Client: My target is DNA polymerase III subunit chi from Dethiosulfatarculus sandiegensis: MFVMDAVRHEFVNLAKVGLAPEKACARLAASLQAGGERVLILCADETQAREMDRLLWEFDPVSFVPHGLMTEEGAEQEPVLICFGEASNRNQAEILISLYIPELPFTGGFKHVIQFVPAEDGPELKKARDRYRELKNSGMQLMHTTHLN

The starting binder is a nanobody: QVQLQESGGGLVQAGGSLRLSCATSTHLSSRYAVAWFRQAPGKEREFVAVLFLGSGSTDYANSVKNRFTISRDNAKNTVYLQMNSLKPEDTAVYYCAASNNLLAIDDSDYIDNWGQGTQVTVSS

Co-folded model of the target and the binder:
């Protein structure tokens, strides 16, 4: 199979979406999982990962988002896996949602990479702008998302 | 939609200075940035400078670094581009843009709201 460039990079504009990154991540993961997708969520640290776990448990009082936290036995079998620390695609996800700008080589293993643009200027916005330029100059598929369903 | 009006262009000799103004129809919150672009005849619009209204941070195209300064008057809805040591290659129509799309503020492909532009001509 000789797919030349299949990875889609999506930048979610938090200022326009109007959500904290963890809440935007939970909505995206829930929607993707409901559509049958396998998702890896990368968190910057364990605190953020536990917040993501709590948000997915509480996402919809009448529905359930099947997911695991990397510290739990059997978590990699779940369609949504929450990870922190060293990046690894442990649940064979097709979609990456990263709460920080991930290392570019790691993104190559996914069909779709979702990352966030902070609402305020700062070091994380600079990283996002630098990654955006890198991807555009390389001719990659780019999406800039300003609204979540 | 924010209305944008550029002014301050004109004819100047090489080595001279001009100050451009970009007036916005409303106060822009700290979530916005204001950028200047320019377009020379037969070329695409290129990024010149940006001011992030929240942090006050600025960024510049390499071709204008240390010659141009972007700034804001906090009492007015106006952003300025001070252009010093002007060169003939700075000749262009200058446009301002305002957006809270901070990721792509320096990418003309993602700007959908432009002023009408102001001409700057630098003679040798």
């Amino acid at each position: 199979m000789f797919v030349m460039d299949a990875v889609r990079h999506e930048f979610v504009n938090l200022a326009k979406v109007g959500l904290a990154p963890e809440k935007a991540c939970a909505r995206l993961a829930a929607s993707l999982q409901a559509g049958g997708e396998r998702v890896l969520i990368l968190c910057a640290d364990e605190t953020q990962a536990r917040e993501m776990d709590r948000l997915l448990w509480e996402f919809d009082p009448v529905s359930f988002v099947p997911h695991g936290l990397m510290t739990e036995e059997g978590a990699e079998q779940e369609p949504v896996l929450i990870c922190f620390g060293e990046a690894s695609n442990r649940n064979q996800a097709e979609i990456l949602i990263s709460l920080y700008i991930p290392e570019l080589p790691f993104t190559g293993g996914f069909k779709h990479v979702i990352q966030f643009v902070p609402a305020e200027d700062g070091p994380e916005l600079k990283k996002a702008r630098d990654r955006y330029r890198e991807l555009k100059n390389s001719g990659m598929q780019l999406m800039h998302t300003t609204h979540l369903n | 939609q924010v209305q944008l009006q550029e002014s301050g262009g004109g004819l100047v000799q090489a080595g001279g200075s001009l100050r451009l103004s970009c007036a916005t129809s409303t106060h822009l919150s700290s979530r916005y940035a204001v950028a200047w672009f320019r377009q020379a005849p037969g070329k695409e619009r290129e990024f010149v400078a940006v001011l992030f209204l929240g942090s006050g941070s600025t960024d510049y195209a390499n071709s204008v670094k240390n010659r141009f300064t972007i700034s804001r008057d906090n009492a007015k809805n106006t952003v300025y581009l001070q252009m010093n040591s002007l060169k003939p290659e700075d000749t262009a129509v200058y446009y301002c843009a305002a957006s809270n799309n901070l990721l792509a503020i320096d990418d003309s492909d993602y700007i959908d709201n432009w002023g009408q532009g102001t001409q700057v001509t630098v003679s040798s």

How does it sit?

Consultant: Every structure and outcome here is computed, not measured. Numbering runs sequentially along each chain. The binder's CDR3 loop sets L103 in a pocket formed by target F11, V117, A128, R129, Y132 and H144, while its aspartates pair with target R129, R133 and K136. CDR2 gathers around target D121.

Client: Binder Y110 rests against target Y132. Is the Y110N variant predicted to bind more tightly than the starting design?

Consultant: No, about as tightly. The asparagine hydrogen-bonds to target Y132, and binder A104 now packs against that ring, which may offset the lost aromatic contact. The starting design remains the running best.

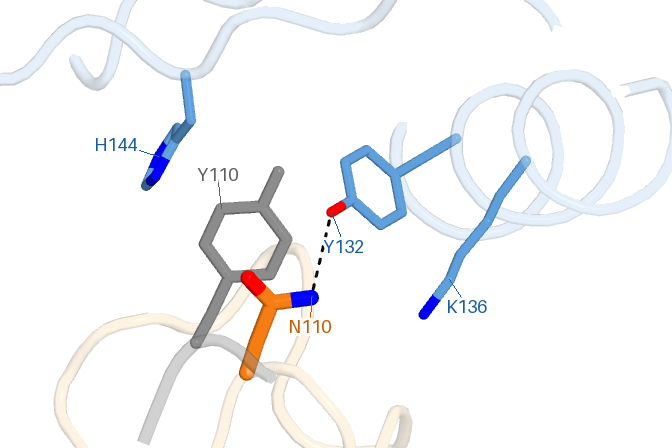
Y110N near target Y132, K136 and H144, with the old side chain gray, the new one orange and target residues blue. Throughout, dashed lines are the polar contacts of just the one model drawn; the discussion ignores those that don't recur across predictions.

Client: Rate L103P, which replaces the binder's leucine in the pocket.

Consultant: Most likely very harmful, and no reliable bound pose emerges. Proline probably cannot reach as deeply as leucine, and its ring restricts the loop's backbone.

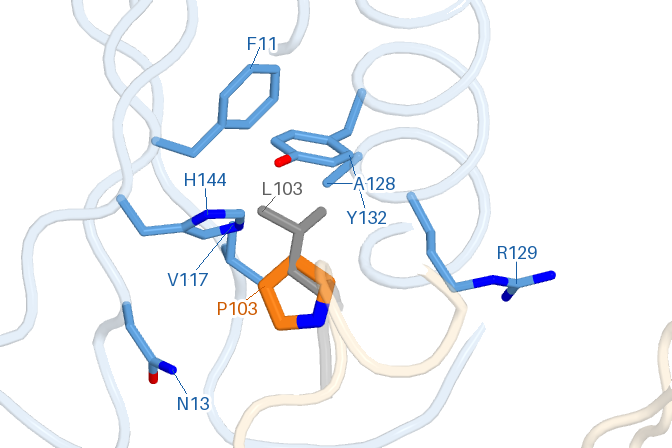
L103P among target F11, V117, A128, R129, Y132 and H144.

Client: Binder L102 leans on target L125. True or false: L102P would boost affinity.

Consultant: False; predicted affinity falls sharply. The binder has no convincing placement, so I can only infer that proline sacrifices the leucine-to-leucine contact or distorts the loop beside the pocket.

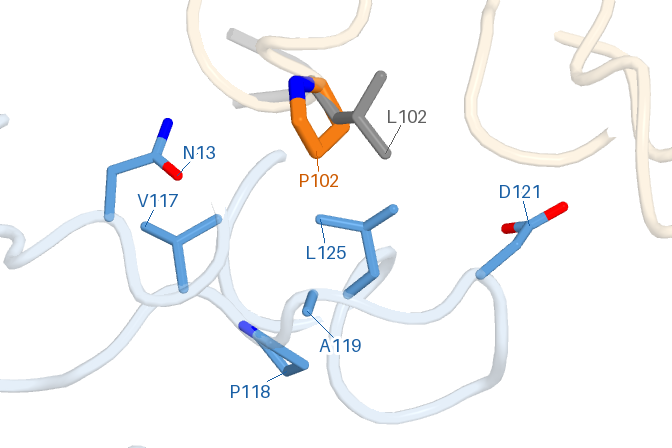
L102P near target V117, A119, D121 and L125.

Client: Binder F52 lies against target D121, L125 and R129. Would F52V bind more weakly than the running best, or more strongly?

Consultant: More weakly, the prediction says. Valine reaches only D121, and target R129 also loses its contacts with binder L103 and D106. New contacts, including a salt bridge from binder D59 to target K126, apparently cannot compensate. The large ring may help organize this patch.

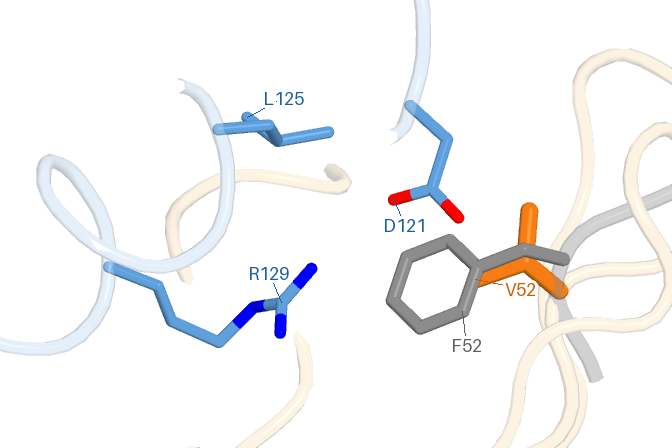
F52V beside target D121, L125 and R129.

Client: Binder R31 grazes target A15, and binder N100 brushes target N13, A15 and K16. Does R31L/N100Y make the association less stable?

Consultant: Yes, it is predicted to be far less stable, with no dependable pose. Such faint original contacts don't explain the loss, and this pair cannot tell us which substitution is responsible.

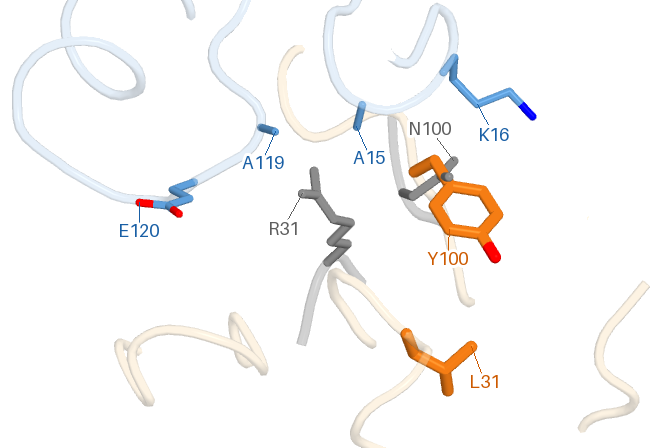
R31L/N100Y with target A15, K16, A119 and E120.

Client: Does R31M alone, at that same light contact with target A15, bind more tightly than the running best?

Consultant: No, less tightly in the model. Methionine finds no lasting contact, and binder D109 loses its salt bridge to target K136. The arginine may help indirectly, through charge or loop shape.

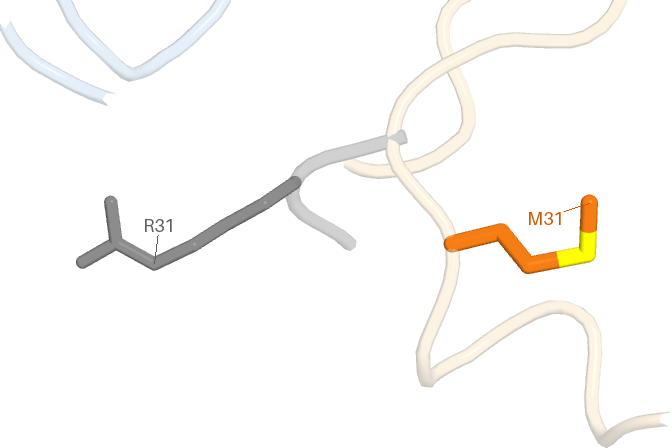
R31M, with the old binder laid onto the new pose and no target residue close enough to draw.

Client: Rate R31V/L102Y, changing the binder residues beside target A15 and L125, respectively.

Consultant: Very harmful to predicted binding, leaving no trustworthy pose. Tyrosine may be too bulky for the leucine's place, but losing the arginine could contribute too.

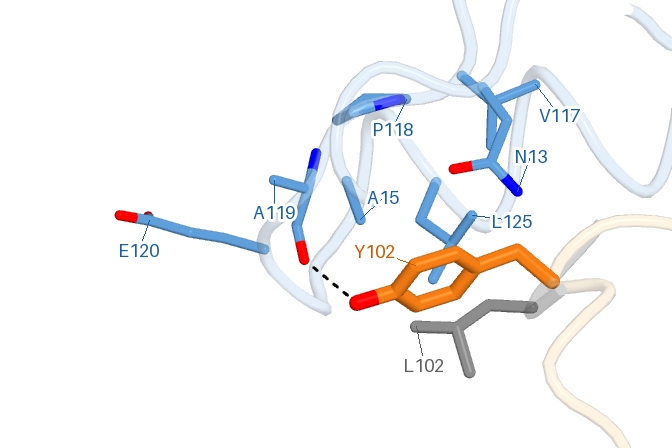
L102Y near target V117, P118, A119, E120 and L125.

Client: Binder S55 touches target D121 and hydrogen-bonds to it. True or false: S55P would boost affinity.

Consultant: False; expected affinity drops steeply, and the binder's position becomes uncertain. Proline has neither a hydroxyl nor a backbone NH to offer the aspartate, and it may also bend CDR2 out of shape.

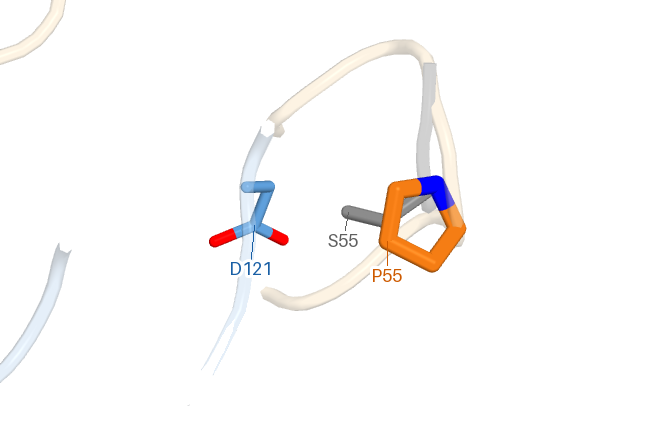
S55P beside target D121.

Client: L102M/L103I changes the binder's leucines against target L125 and in the pocket. Weaker than the running best, or stronger?

Consultant: Much weaker, by prediction, with no credible pose. Both replacements are hydrophobic, which suggests that shape matters here as well as greasiness, though either could be at fault.

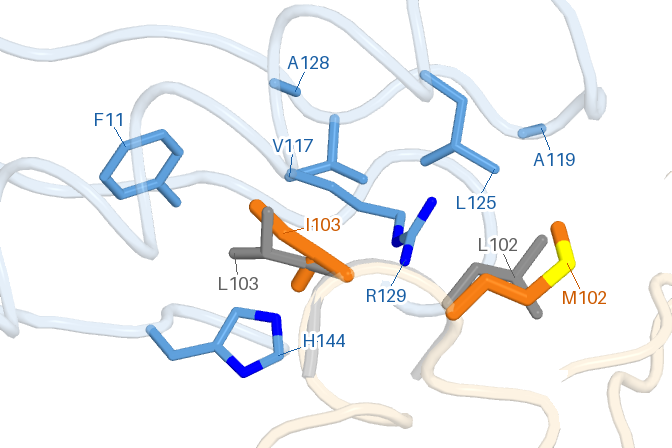
L102M/L103I among target F11, V117, L125, A128, R129 and H144.

Client: F52K replaces the binder's ring against target D121, L125 and R129. Does it make the association less stable?

Consultant: Yes, the modelled association is far less stable, and no pose is well defined. Lysine might seem to suit D121, but it would also put positive charge near R129. Like valine, it lacks the broad, flat face this patch seems to prefer.

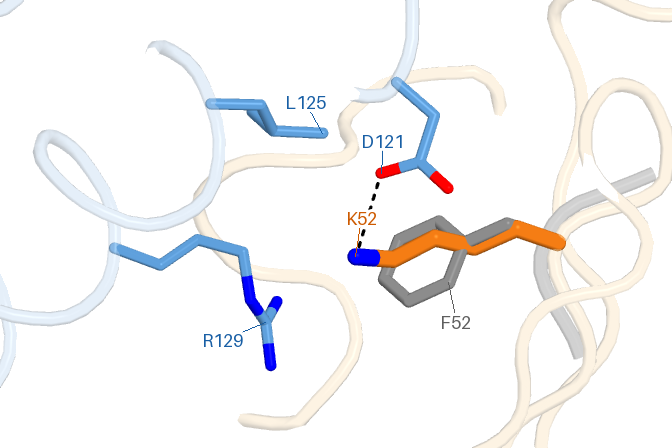
F52K beside target D121, L125 and R129.

Client: Binder N101 only skims target N13, K16 and H144. Does N101W bind more tightly than the running best?

Consultant: Yes, it is predicted to bind more tightly. Tryptophan packs against target N13, V117 and H144 and hydrogen-bonds to H144, probably filling space that asparagine leaves empty. Binder R31 also gains a salt bridge to target E120. N101W is carried forward as the running best.

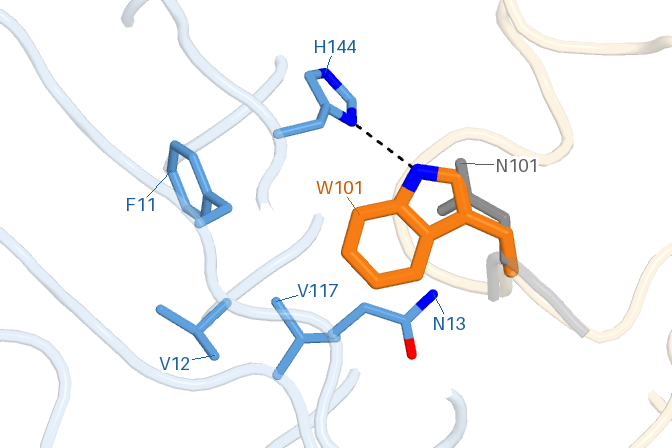
N101W with target F11, V12, N13, V117 and H144.

Client: Binder L103 now contacts target F11, V117, A128, R129 and Y132. Rate L103F.

Consultant: Very harmful, according to the prediction. Phenylalanine adds contacts with target L125 and H144, while the bridge from binder R31 to target E120 disappears. The extra packing doesn't explain the drop; perhaps the loop, with its present neighbours, accommodates the ring poorly.

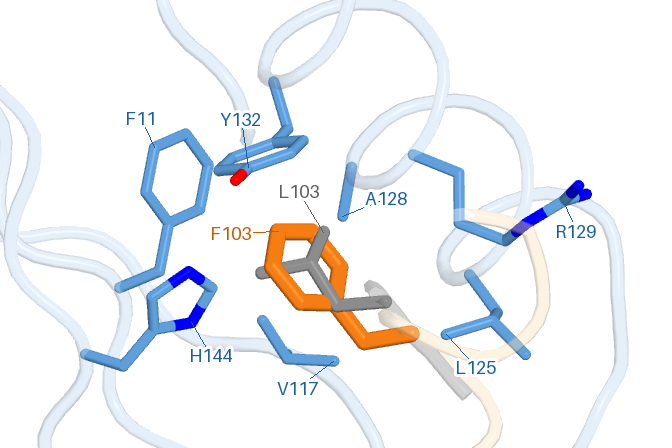
L103F among target F11, V117, L125, A128, R129, Y132 and H144.

Client: Binder A104 scarcely reaches target Y132 and H144. True or false: A104V would boost affinity.

Consultant: False; computed affinity stays about level. Valine packs against target Y132 and binder Y110 gains a hydrogen bond to target H144, but binder R31 loses its bridge to target E120. These changes may cancel, and the running best keeps alanine.

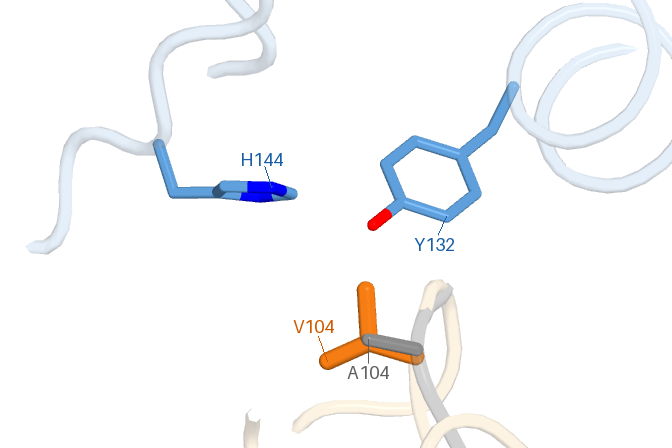
A104V beside target Y132 and H144.

Client: Binder S57 hydrogen-bonds to target D121. Would S57N bind more weakly or more strongly?

Consultant: More strongly, in the prediction. Asparagine keeps that bond, while target E120 gains packing from binder L102 and loses its bridge to binder R31. The longer amide may meet the aspartate more comfortably, though the contacts don't settle it. S57N joins N101W in the running best.

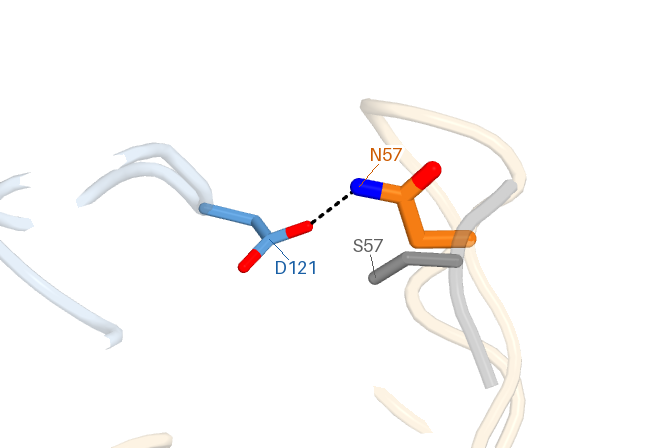
S57N beside target D121.

Client: L103F/D106E changes the binder's pocket leucine and the aspartate paired with target R129 and R133. Does it make the association less stable?

Consultant: Yes, predicted stability falls. Glutamate keeps both salt bridges and phenylalanine adds target H144, but binder L102 loses contact with target E120. Lengthening the acid apparently isn't enough to make the ring pay off, and the pair is dropped.

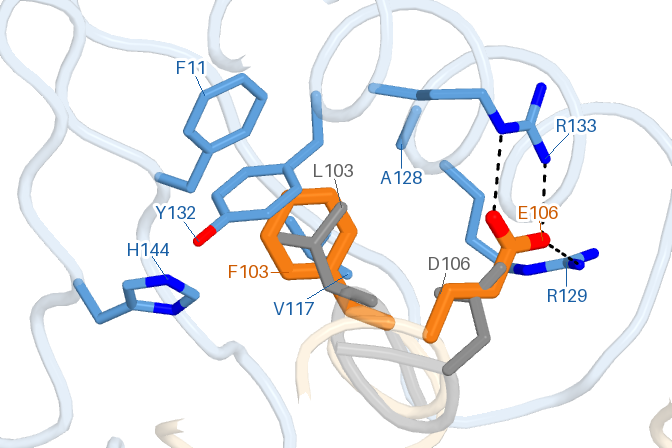
L103F/D106E with target F11, V117, R129, Y132, R133 and H144.

Client: L103F/A104V changes that same leucine and the binder alanine now resting on target Y132. Does it bind more tightly than the running best?

Consultant: Yes, modelled binding is tighter, and the pair enters the running best. Phenylalanine adds target L125 and H144, and valine also meets H144. Binder W101 trades its packing against target N13 and V117, and its hydrogen bond to H144, for contact with target K16. Binder D59 bridges to target K126, though it also nears the like-charged target D130.

Neither substitution helps alone in the earlier designs, so valine may let the loop settle around the larger ring. Those single substitutions lack S57N, however, which could also matter.

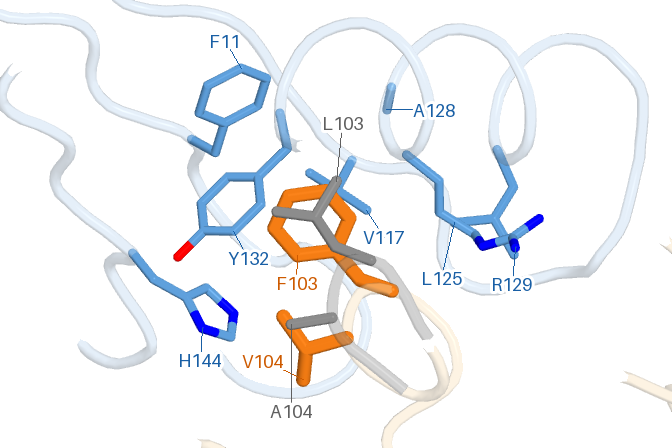
L103F/A104V among target F11, V117, L125, A128, R129, Y132 and H144.

Client: Binder L102 still lies against target L125. True or false: L102V would boost affinity.

Consultant: False; predicted affinity goes down a long way. Valine only brushes target L125 and R129, and binder Y110 loses its packing and hydrogen bond with target H144. The shorter side chain probably lacks the necessary reach, so leucine stays.

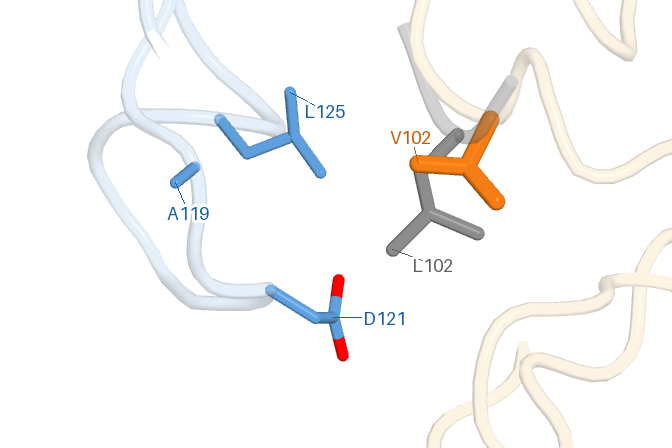
L102V near target A119, D121 and L125.

Client: Which design is best overall?

Consultant: The one carrying S57N/N101W/L103F/A104V, which has a confidently modelled interface and is predicted to bind far better than the start: QVQLQESGGGLVQAGGSLRLSCATSTHLSSRYAVAWFRQAPGKEREFVAVLFLGSGNTDYANSVKNRFTISRDNAKNTVYLQMNSLKPEDTAVYYCAASNWLFVIDDSDYIDNWGQGTQVTVSS

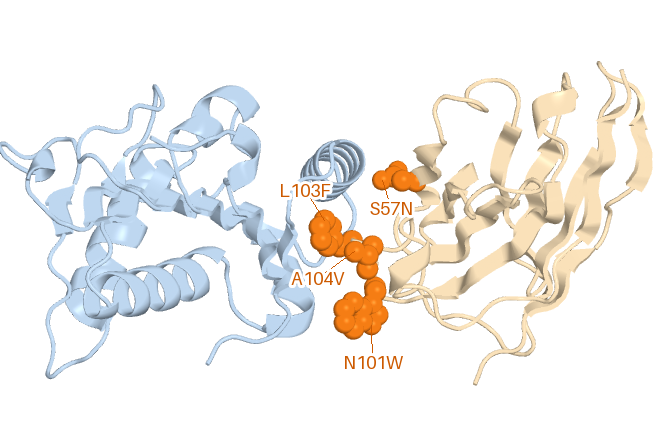
The whole final complex, target pale blue and binder pale orange, with side chains that differ from the start as orange spheres.

Client: So what does this target want from a binder?

Consultant: The predictions favor a hydrophobic core in CDR3. Binder position 103 fills the pocket around target F11, V117 and Y132, with leucine or, in the company of binder V104 and N57, phenylalanine. Beside it, binder L102 covers target L125, and a large ring at binder 101 lies against target H144.

Around that core, they favor the binder's aromatic F52 against target D121 and R129, and hydrogen-bond donors at binder 55 and 57 facing D121. Acids at binder 59, 106, 107 and 109 complement the target's K126, R129, R133 and K136, although no design tests removing those charges. Binder 110 tolerates asparagine, at least in the starting design.

They argue against proline at binder 55, 102 or 103, valine or lysine at 52, and replacing R31 or L102. Even conservative hydrophobic swaps can be costly, so extra bulk in the pocket is best judged together with its neighbours.